Biochemist: The target is a putative restriction endonuclease domain-containing protein from Cytophagales.

Target sequence: MTSEEFYTFCQDNPTYKFERDPDGRIFVMPNTGGKTGIRNSKLNLRVGIWNEQTNAGEVFDSSTAFDLPDGSTRSPDVAWVSRERWDALTEQQQEKFPPVCPDFVIELLRADVRSPSDSLSVTKKKMTDVWIKNGCRLAWLIDPKSQTTHIFRANGEIQIIEGFDKSLSGETVLPGFTLTL

Starting antibody Fv: VH: QVQLQQSGPRLVRPSQTLSLTCAISGDSDSDELVAWSWIRQSPSRGLEWLGRTFPKPKRFNDYAVSVKSRITVNPDTSRNQFTLQLNSVTPEDTALYYCARTRFHGDDLGNFYLDYWGQGTLVTVSS VL: QSALTQPASVSGSPGQSITISCTGTSSDVGRYDYFNWYQQHPDKAPKVLLYEDSKRPSGVSSRFSGSKSGNTASLTISGLQAEDQADYHCSSSSSGGRLVFGGGTKLTVL

Here is the predicted structure of the unmutated complex.
């Protein structure tokens, strides 16, 4: 399935959320529960406020999928793309699945893991093998059950922050952005 | 519940197009995400999955690499059926052809099995 | 050669238990995917016997059971009966999401 065929497939099946891996396999993503939905909404809001104040790029919620350099199509819970990289896309590319890997992503682990694709170990591998490998500069994996945040950096470093009382930094990727969960 | 009835010619000449039809009857979950497959069976190759079509949308099909350049599977939702076309056939395409309903495992559409099968159509390719 | 390896034939006597194996022959077949089993009597279409490694569709006897370890699946038939004489096929998926069948196993009931 080509990227264009996949876009049409997704639009013709609007009650389903899909991702596509580099081998062309199609995965059906589960709907978000209420508590996870609240957390995701708050994360989008906090990044959005920072971006409105800085105009540093564009913020996307979990409804947007991105065509990544490895040929996969993925939809993170929160995404941010720099102004420079967003404005380099054509209008048509901006209209569909943007062919760009976000500079920053957040993945929010569900409190109750019911699918193999939602497990902590599977999602940690996705942060490195999908997001970082495709050019994401900073990625956060937030686990509400253990109250931990796993920070993945472009250089391959992984840092674990225990406790939601700690402040998280956007570092050089989101200058001046901080978040306490 | 679901029944699949096949039809089409049993003899095809080399270089021509093999064409088969599969009619679907019974309780069909038209609002669910479902796909329909073609499979063939021969003594030398055993069972071989050829491809599938998703009726929603009918613009999307997925084919085995070995036949991708020659195969077309078309849904016809108005007649509740789907068709196989295999172009430029050779005697190696002689086989028993089946249609089947595709069922998915969990969240992975590439991880599937075939729960209802048609009766089979032996197609001979010879001059 | 098929990407899934099955024994060409197995035999057993009525009342016995037999096991048919199905093993992925490459690093990307069957290791992370479900196995399915199909029963095929002579001159008939295959019929799904087990799916998701071990689940039975409605109407399939509990004499049929399945298991998986790594990229090897096993079909066990207990209380073997004459009507169990058939070909048995396994299937799984390749890394590209293509359905792959084993070569099939002929079961003879003596």
């Amino acid at each position: 399935m080509t990227s264009e065929e996949f876009y049409t497939f997704c639009q013709d099946n609007p009650t389903y959320k899909f991702e596509r891996d580099p081998d062309g396999r199609i995965f059906v993503m589960p709907n978000t529960g209420g508590k996870t939905g609240i957390r995701n909404s708050k994360l989008n809001l906090r990044v959005g406020i920072w971006n409105e104040q800085t105009n540093a790029g564009e913020v996307f919620d979990s409804s947007t999928a991105f065509d990544l350099p490895d040929g996969s199509t993925r939809s993170p819970d929160v995404a941010w793309v720099s102004r420079e990289r967003w404005d380099a896309l054509t209008e048509q590319q901006q209209e569909k699945f943007p062919p760009v890997c976000p500079d920053f992503v957040i993945e929010l682990l569900r409190a109750d893991v019911r699918s193999p694709s939602d497990s902590l170990s599977v999602t940690k591998k996705k942060m490195t093998d999908v997001w970082i490998k495709n050019g994401c500069r900073l990625a956060w994996l937030i686990d509400p059950k253990s109250q931990t945040t796993h920070i993945f950096r472009a250089n391959g470093e992984i840092q674990i922050i225990e406790g939601f009382d700690k402040s998280l930094s956007g570092e050089t990727v989101l200058p001046g952005f901080t978040l306490t969960l | 519940q679901v029944q699949l009835q096949q039809s089409g010619p049993r003899l095809v000449r080399p270089s021509q197009t093999l064409s088969l039809t599969c009619a679907i009857s019974g309780d069909s979950d038209s609002d669910e995400l479902v796909a329909w497959s073609w499979i063939r069976q021969s003594p030398s190759r055993g069972l071989e999955w050829l491809g599938r079509t998703f009726p929603k949308p009918k613009r999307f099909n997925d084919y085995a690499v070995s036949v991708k350049s020659r195969i077309t599977v078309n849904p016809d939702t108005s007649r509740n059926q789907f068709t196989l076309q295999l172009n430029s056939v050779t005697p190696e395409d002689t086989a028993l052809y089946y249609c089947a309903r595709t069922r998915f495992h969990g969240d992975d559409l590439g991880n599937f099995y075939l729960d209802y099968w048609g009766q089979g159509t032996l197609v001979t390719v010879s001059s | 050669q098929s990407a899934l390896t099955q024994p060409a034939s197995v035999s057993g006597s009525p009342g016995q238990s037999i096991t048919i194996s199905c093993t992925g022959t490459s690093s990307d077949v069957g290791r992370y995917d479900y196995f399915n089993w199909y029963q095929q009597h002579p001159d008939k279409a295959p019929k799904v016997l087990l799916y998701e490694d071990s689940k039975r569709p409605s109407g399939v006897s509990s004499r049929f059971s399945g298991s998986k370890s790594g990229n090897t699946a096993s079909l066990t038939i207990s209380g073997l009966q004459a009507e169990d004489q058939a070909d048995y096929h396994c299937s799984s998926s390749s890394s590209g999401g293509r359905l792959v069948f084993g070569g099939g196993t002929k079961l003879t009931v003596l």

Structural biologist: Every structure, gain, loss and tie we discuss is a computational estimate rather than a measurement.

Biochemist: Numbering sequentially along each chain, the first variant is heavy-chain E32W+D107I with light-chain S95Y. D107 packs against target V28, shares a backbone hydrogen bond with it and hydrogen-bonds to target S117. E32 only grazes target Y16, and S95 brushes target D23 and R25. Do these mutations make a better binder?

Structural biologist: No, a far worse one by prediction. It has no reliable modelled placement on the target. Losing the aspartate's hydrogen bond may contribute, but the mutations can't be judged separately. The starting design stays.

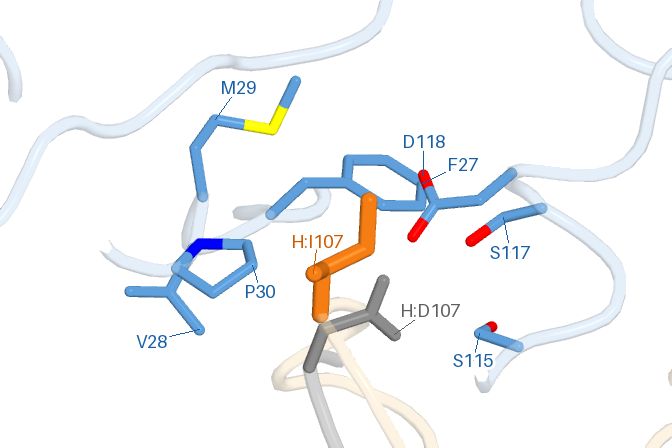
Heavy-chain D107I near target V28 and S117, with the old side chain gray, the new one orange and target residues blue. These views use one predicted model apiece and draw its polar contacts as dashes; the text goes by what most predictions agree on, which may be fewer bonds.

Biochemist: Heavy-chain F60, in CDR-H2, rests against target M1, F9 and I26. Is binding diminished in the F60L variant?

Structural biologist: No, predicted binding is enhanced, and F60L is carried forward. Leucine keeps target F9 and I26 but gives up M1. Heavy-chain P57 gains target Y16, and heavy-chain K58 gains a backbone hydrogen bond to target N13. Meanwhile, heavy-chain L33 loses target Y16 and F18, and heavy-chain L109 loses target F9. A smaller hydrophobic side chain may let the loop settle more comfortably.

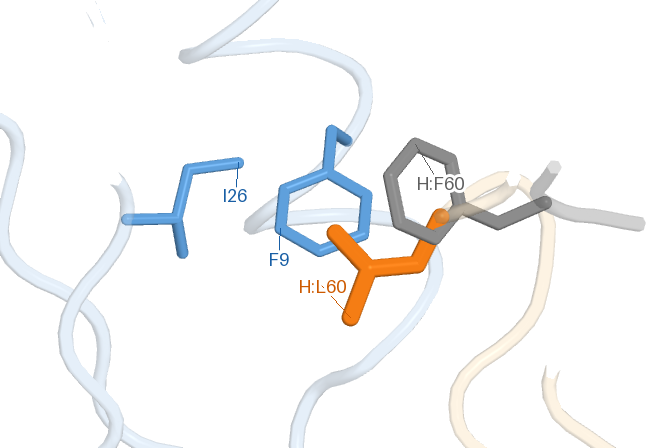
Heavy-chain F60L beside target F9 and I26, with the old binder overlaid on the new pose.

Biochemist: Light-chain S94, in CDR-L3, makes a backbone hydrogen bond to target R25. Should S94T be avoided?

Structural biologist: Not necessarily; it's predicted to be neutral. Threonine keeps the bond, probably because a backbone contact depends little on an added methyl group. Serine stays.

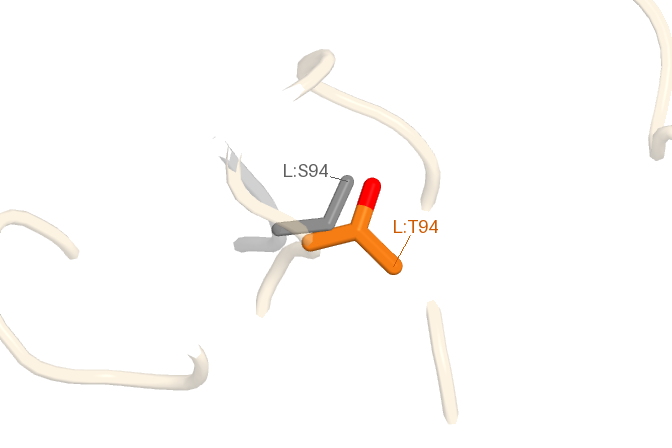
Light-chain S94T, with no target residue close enough to draw.

Biochemist: Heavy-chain L109, in CDR-H3, pairs its backbone with target I26 and packs against I26 and V28. Light-chain Y32 has no consistent contact, and light-chain S95 skims target D23 and R25. If we swap in heavy-chain L109W with light-chain Y32E+S95Q, does the binder hold on any differently?

Structural biologist: Yes, it's expected to lose much of its hold, so the F60L design stays. No dependable complex emerges. Tryptophan may be too bulky beside that target strand, though the light-chain mutations could also be responsible.

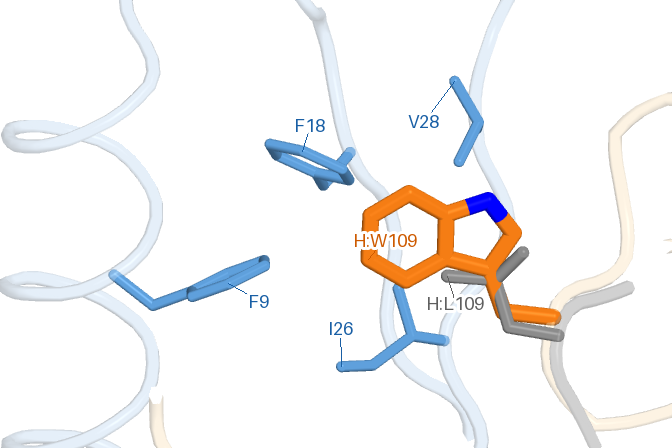
Heavy-chain L109W among target F9, F18, I26 and V28.

Biochemist: Next is heavy-chain D107Y+D108S with light-chain S94T. D107 contacts target V28 and S117, near the like charge of target D118. D108 forms a salt bridge with target R25 and leans on target F27, while S94 has its backbone bond to R25. Does this variant gain or lose affinity against the best design so far?

Structural biologist: It loses a great deal of predicted affinity and is set aside. Its placement is too uncertain to read contacts from. Removing both CDR-H3 carboxylates plausibly costs the loop its polar anchors.

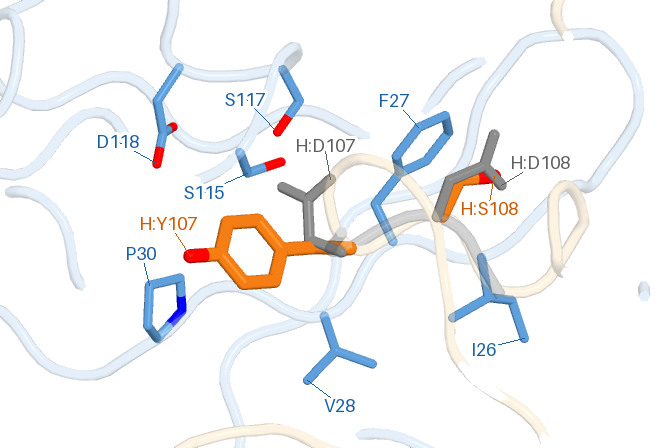
Heavy-chain D107Y+D108S near target F27, V28, S117 and D118.

Biochemist: Heavy-chain D107E+D108S with light-chain G97E changes the same aspartates, plus a CDR-L3 glycine that just reaches target R25. Which binds more strongly, this variant or the best design so far?

Structural biologist: The best design so far, by a wide computed margin, so it stays. The variant finds no convincing binding position. Keeping a negative charge at heavy-chain 107 seems insufficient in this combination, but no mutation can be singled out.

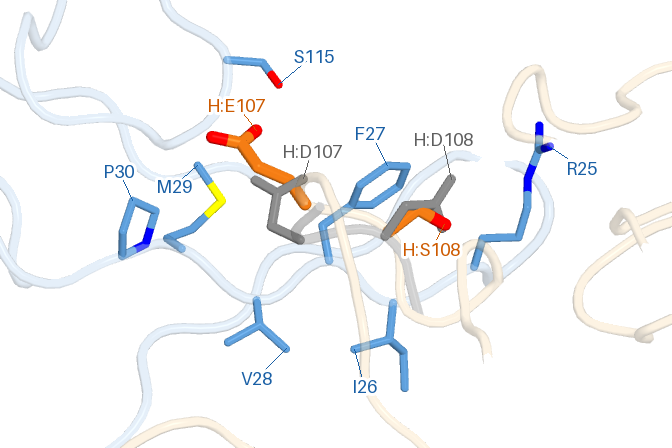
Heavy-chain D107E+D108S near target R25, F27 and V28.

Biochemist: Heavy-chain R59, in CDR-H2, forms a salt bridge with D12 on a target helix. Does R59N make this a better binder?

Structural biologist: Yes, it's predicted to, and R59N joins F60L. Asparagine makes only glancing contact with target M1, F9 and D12. The contacts don't explain the gain, since a salt bridge disappears with no clear replacement.

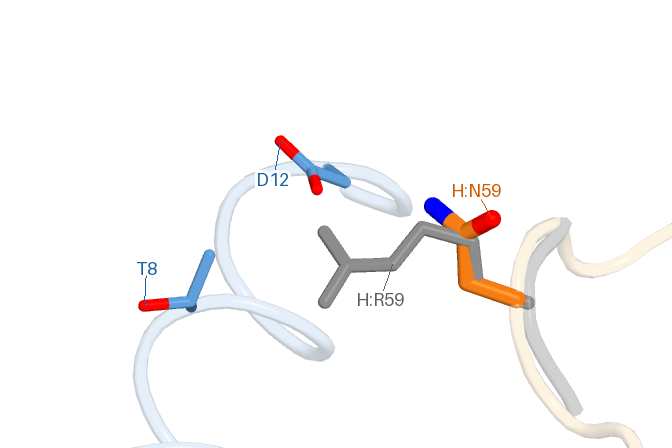
Heavy-chain R59N beside target T8 and D12.

Biochemist: Heavy-chain D108 pairs with target R25 and lies against target F27. Is binding diminished with D108S alone?

Structural biologist: Yes, greatly diminished in the prediction, so aspartate stays. Serine still meets F27, but the salt bridge is gone, and heavy-chain L60 loses target I26. A neutral hydroxyl is probably a poor substitute for a carboxylate opposite arginine. That may also contribute to the earlier losses involving D108S.

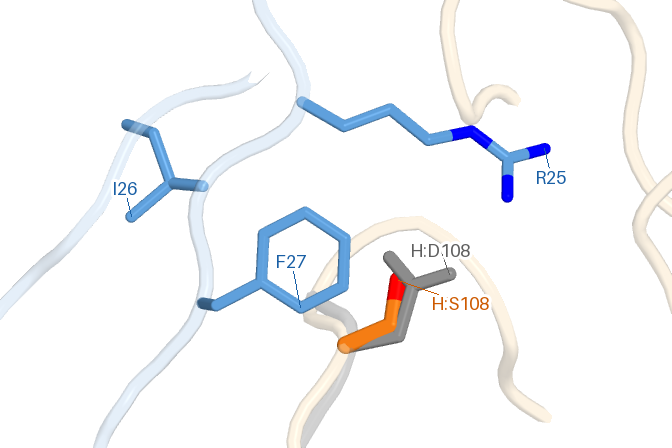
Heavy-chain D108S beside target R25, I26 and F27.

Biochemist: With heavy-chain R59N in place, light-chain S94 still has its backbone bond to target R25. Should S94T be avoided in this setting?

Structural biologist: Not necessarily; the computed effect is again neutral. The bond persists, suggesting that either small hydroxyl side chain fits. The best design so far is unchanged.

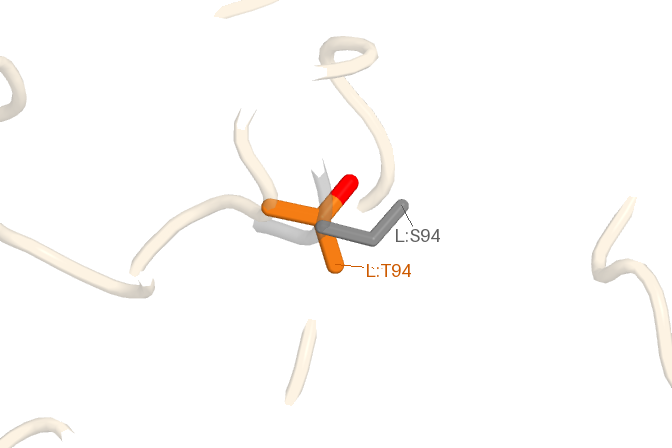
Light-chain S94T, with no target residue near enough to show.

Biochemist: If we swap in heavy-chain D108G, removing the side chain that meets target R25 and F27, does the binder hold on any differently?

Structural biologist: Yes, its modelled hold is far weaker, and the mutation is dropped. Glycine merely brushes target I26 and F27. It supplies neither charge nor side-chain packing, and its flexibility might also loosen the loop.

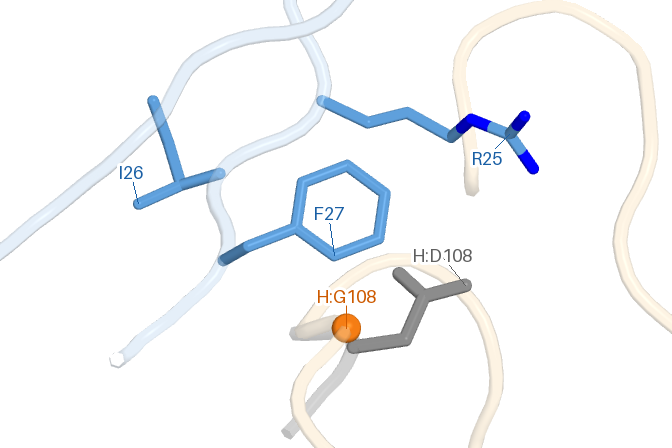
Heavy-chain D108G beside target R25, I26 and F27.

Biochemist: Heavy-chain L109 has its backbone bond with target I26 and sits against I26 and V28. Does L109V gain or lose affinity?

Structural biologist: Neither; predicted affinity is about conserved, and leucine stays. Valine keeps the bond and packing with I26 but loses V28, while heavy-chain D107 picks up target F27. A smaller aliphatic residue seems acceptable while the backbone pairing survives.

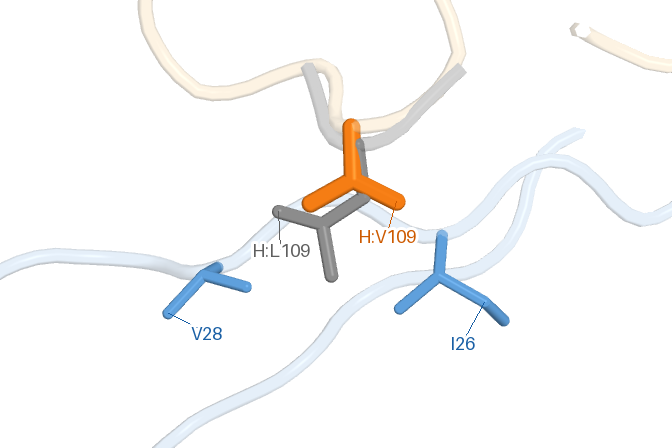
Heavy-chain L109V beside target I26 and V28.

Biochemist: Heavy-chain D108Y puts an aromatic ring where aspartate meets target R25 and F27. How does it rank against the best design so far?

Structural biologist: The best design so far is predicted to bind more strongly and is kept. Tyrosine packs against R25 and F27 without a salt bridge. R25 also loses its salt bridge with light-chain D33 and its bond with light-chain S94. Heavy-chain L60 loses target I26, although heavy-chain K56 gains target Y16. The ring's packing may partly offset a disrupted polar network around the arginine.

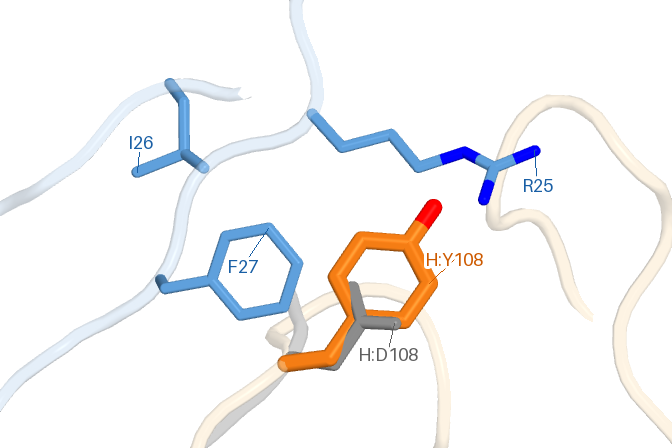
Heavy-chain D108Y beside target R25, I26 and F27.

Biochemist: Heavy-chain D108V replaces that same partner of target R25 and F27 with a branched hydrophobic residue. Does it make a better binder?

Structural biologist: No, a much worse one by prediction, so aspartate remains. There is no trustworthy pose to inspect, but valine, like serine, glycine and tyrosine, lacks the negative charge that R25 appears to favor.

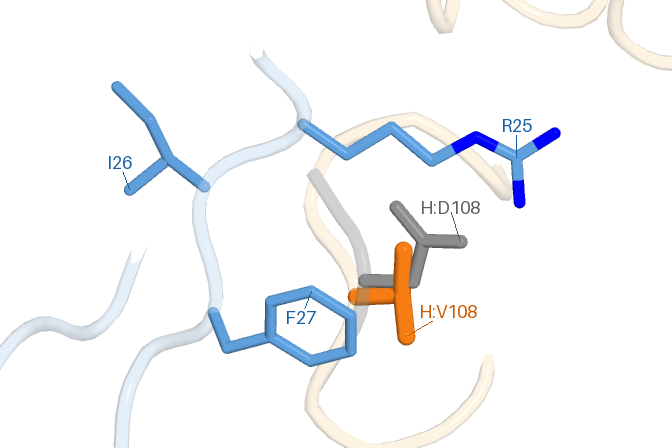
Heavy-chain D108V near target R25, I26 and F27.

Biochemist: Heavy-chain K58, in CDR-H2, makes a backbone hydrogen bond to N13 in a target loop. Is binding diminished in the K58F variant?

Structural biologist: Yes, predicted binding falls steeply, and lysine stays. Phenylalanine packs against target N13, Y16 and F18, but the hydrogen bond goes, and heavy-chain P57 loses those very residues. Light-chain Y34 gains target P116, while heavy-chain D107 approaches the like-charged target D118. The ring may displace its neighbor rather than add useful packing.

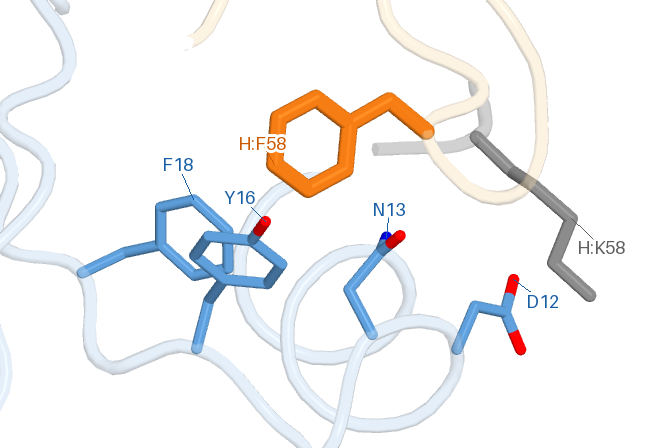
Heavy-chain K58F near target D12, N13, Y16 and F18.

Biochemist: Should heavy-chain K58H, at that same contact with target N13, be avoided?

Structural biologist: Yes, computed binding drops, so it isn't kept. Histidine retains the backbone bond, so the contacts leave the loss unexplained. Lysine's charge or flexibility may suit this position better than either ring.

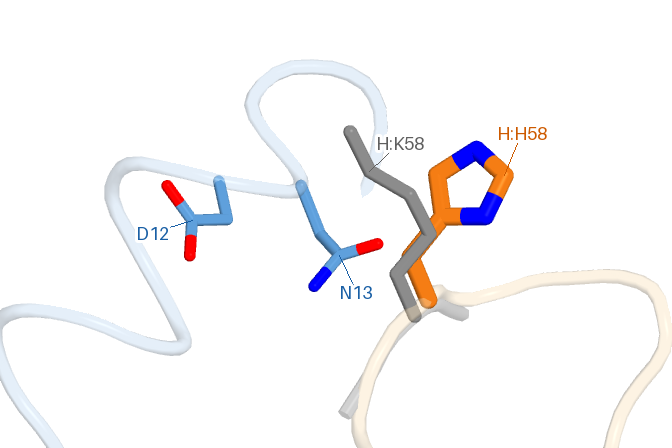
Heavy-chain K58H beside target D12 and N13.

Biochemist: Consider heavy-chain P57L+F104H with light-chain S94T. P57, in CDR-H2, nestles against target F9, N13, Y16 and F18. F104, in CDR-H3, has no lasting target contact, and S94 has its backbone bond to target R25. With these swapped in, does the binder hold on any differently?

Structural biologist: Yes, it's predicted to hold on better, and all are carried forward. L57 keeps proline's partners, H104 has no regular contact, and T94 keeps the bond. Heavy-chain L33 regains target Y16, and heavy-chain N59 hydrogen-bonds to target D12. However, heavy-chain L60 loses target I26, and heavy-chain D107 nears target D118. Leucine may fit the aromatic patch better, and S94T alone looks neutral, but no mutation can take sole credit.

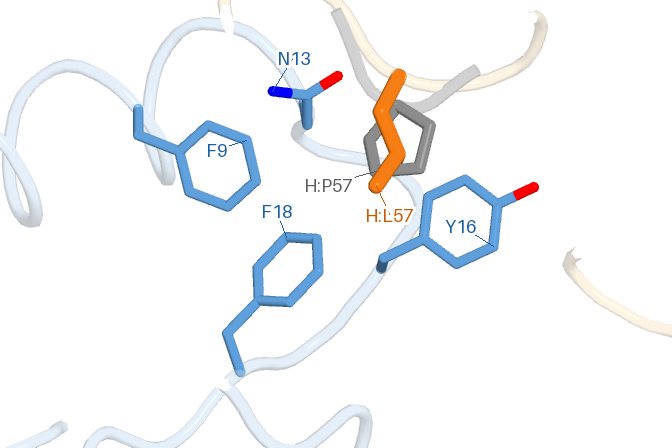
Heavy-chain P57L among target F9, N13, Y16 and F18.

Biochemist: Which design is best overall?

Structural biologist: The one with heavy-chain P57L+R59N+F60L+F104H and light-chain S94T. It is predicted to bind far better than the start, with a confidently modelled interface.

Its sequence: VH: QVQLQQSGPRLVRPSQTLSLTCAISGDSDSDELVAWSWIRQSPSRGLEWLGRTFPKLKNLNDYAVSVKSRITVNPDTSRNQFTLQLNSVTPEDTALYYCARTRHHGDDLGNFYLDYWGQGTLVTVSS VL: QSALTQPASVSGSPGQSITISCTGTSSDVGRYDYFNWYQQHPDKAPKVLLYEDSKRPSGVSSRFSGSKSGNTASLTISGLQAEDQADYHCSSSTSGGRLVFGGGTKLTVL

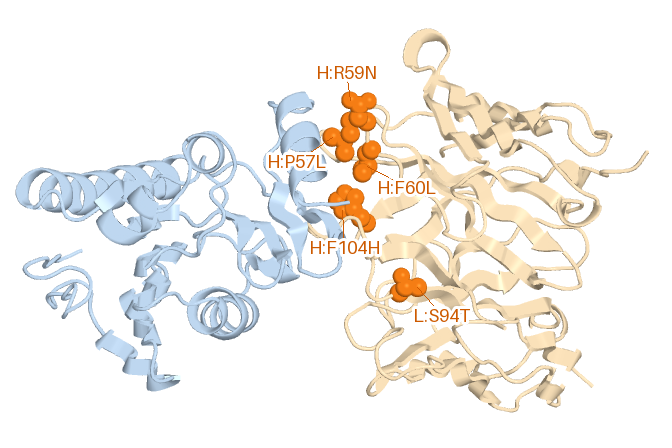
The whole final complex, with the target pale blue, the binder pale orange and side chains that differ from the start as orange spheres.

Biochemist: So what does this target want from a binder?

Structural biologist: The predictions favor CDR-H3 pairing its backbone with target I26 and V28, through heavy-chain L109 and D107. Leucine or valine serves at 109, while aspartate at 107 is supported only by combined mutations. The clearest preference is aspartate at heavy-chain 108, facing target R25. Light-chain D33 adds another salt bridge to that arginine, and light-chain 94 and 95 add backbone bonds, with serine or threonine acceptable at 94.

Around target F9, D12, N13, Y16 and F18, the predictions favor heavy-chain lysine at 58, asparagine over arginine at 59 and leucine over phenylalanine at 60. Leucine at heavy-chain 57 fits as part of a combination. They argue against removing the charge at heavy-chain 108 or putting a ring at 58 and, less certainly, against bulky replacements at 107 and 109.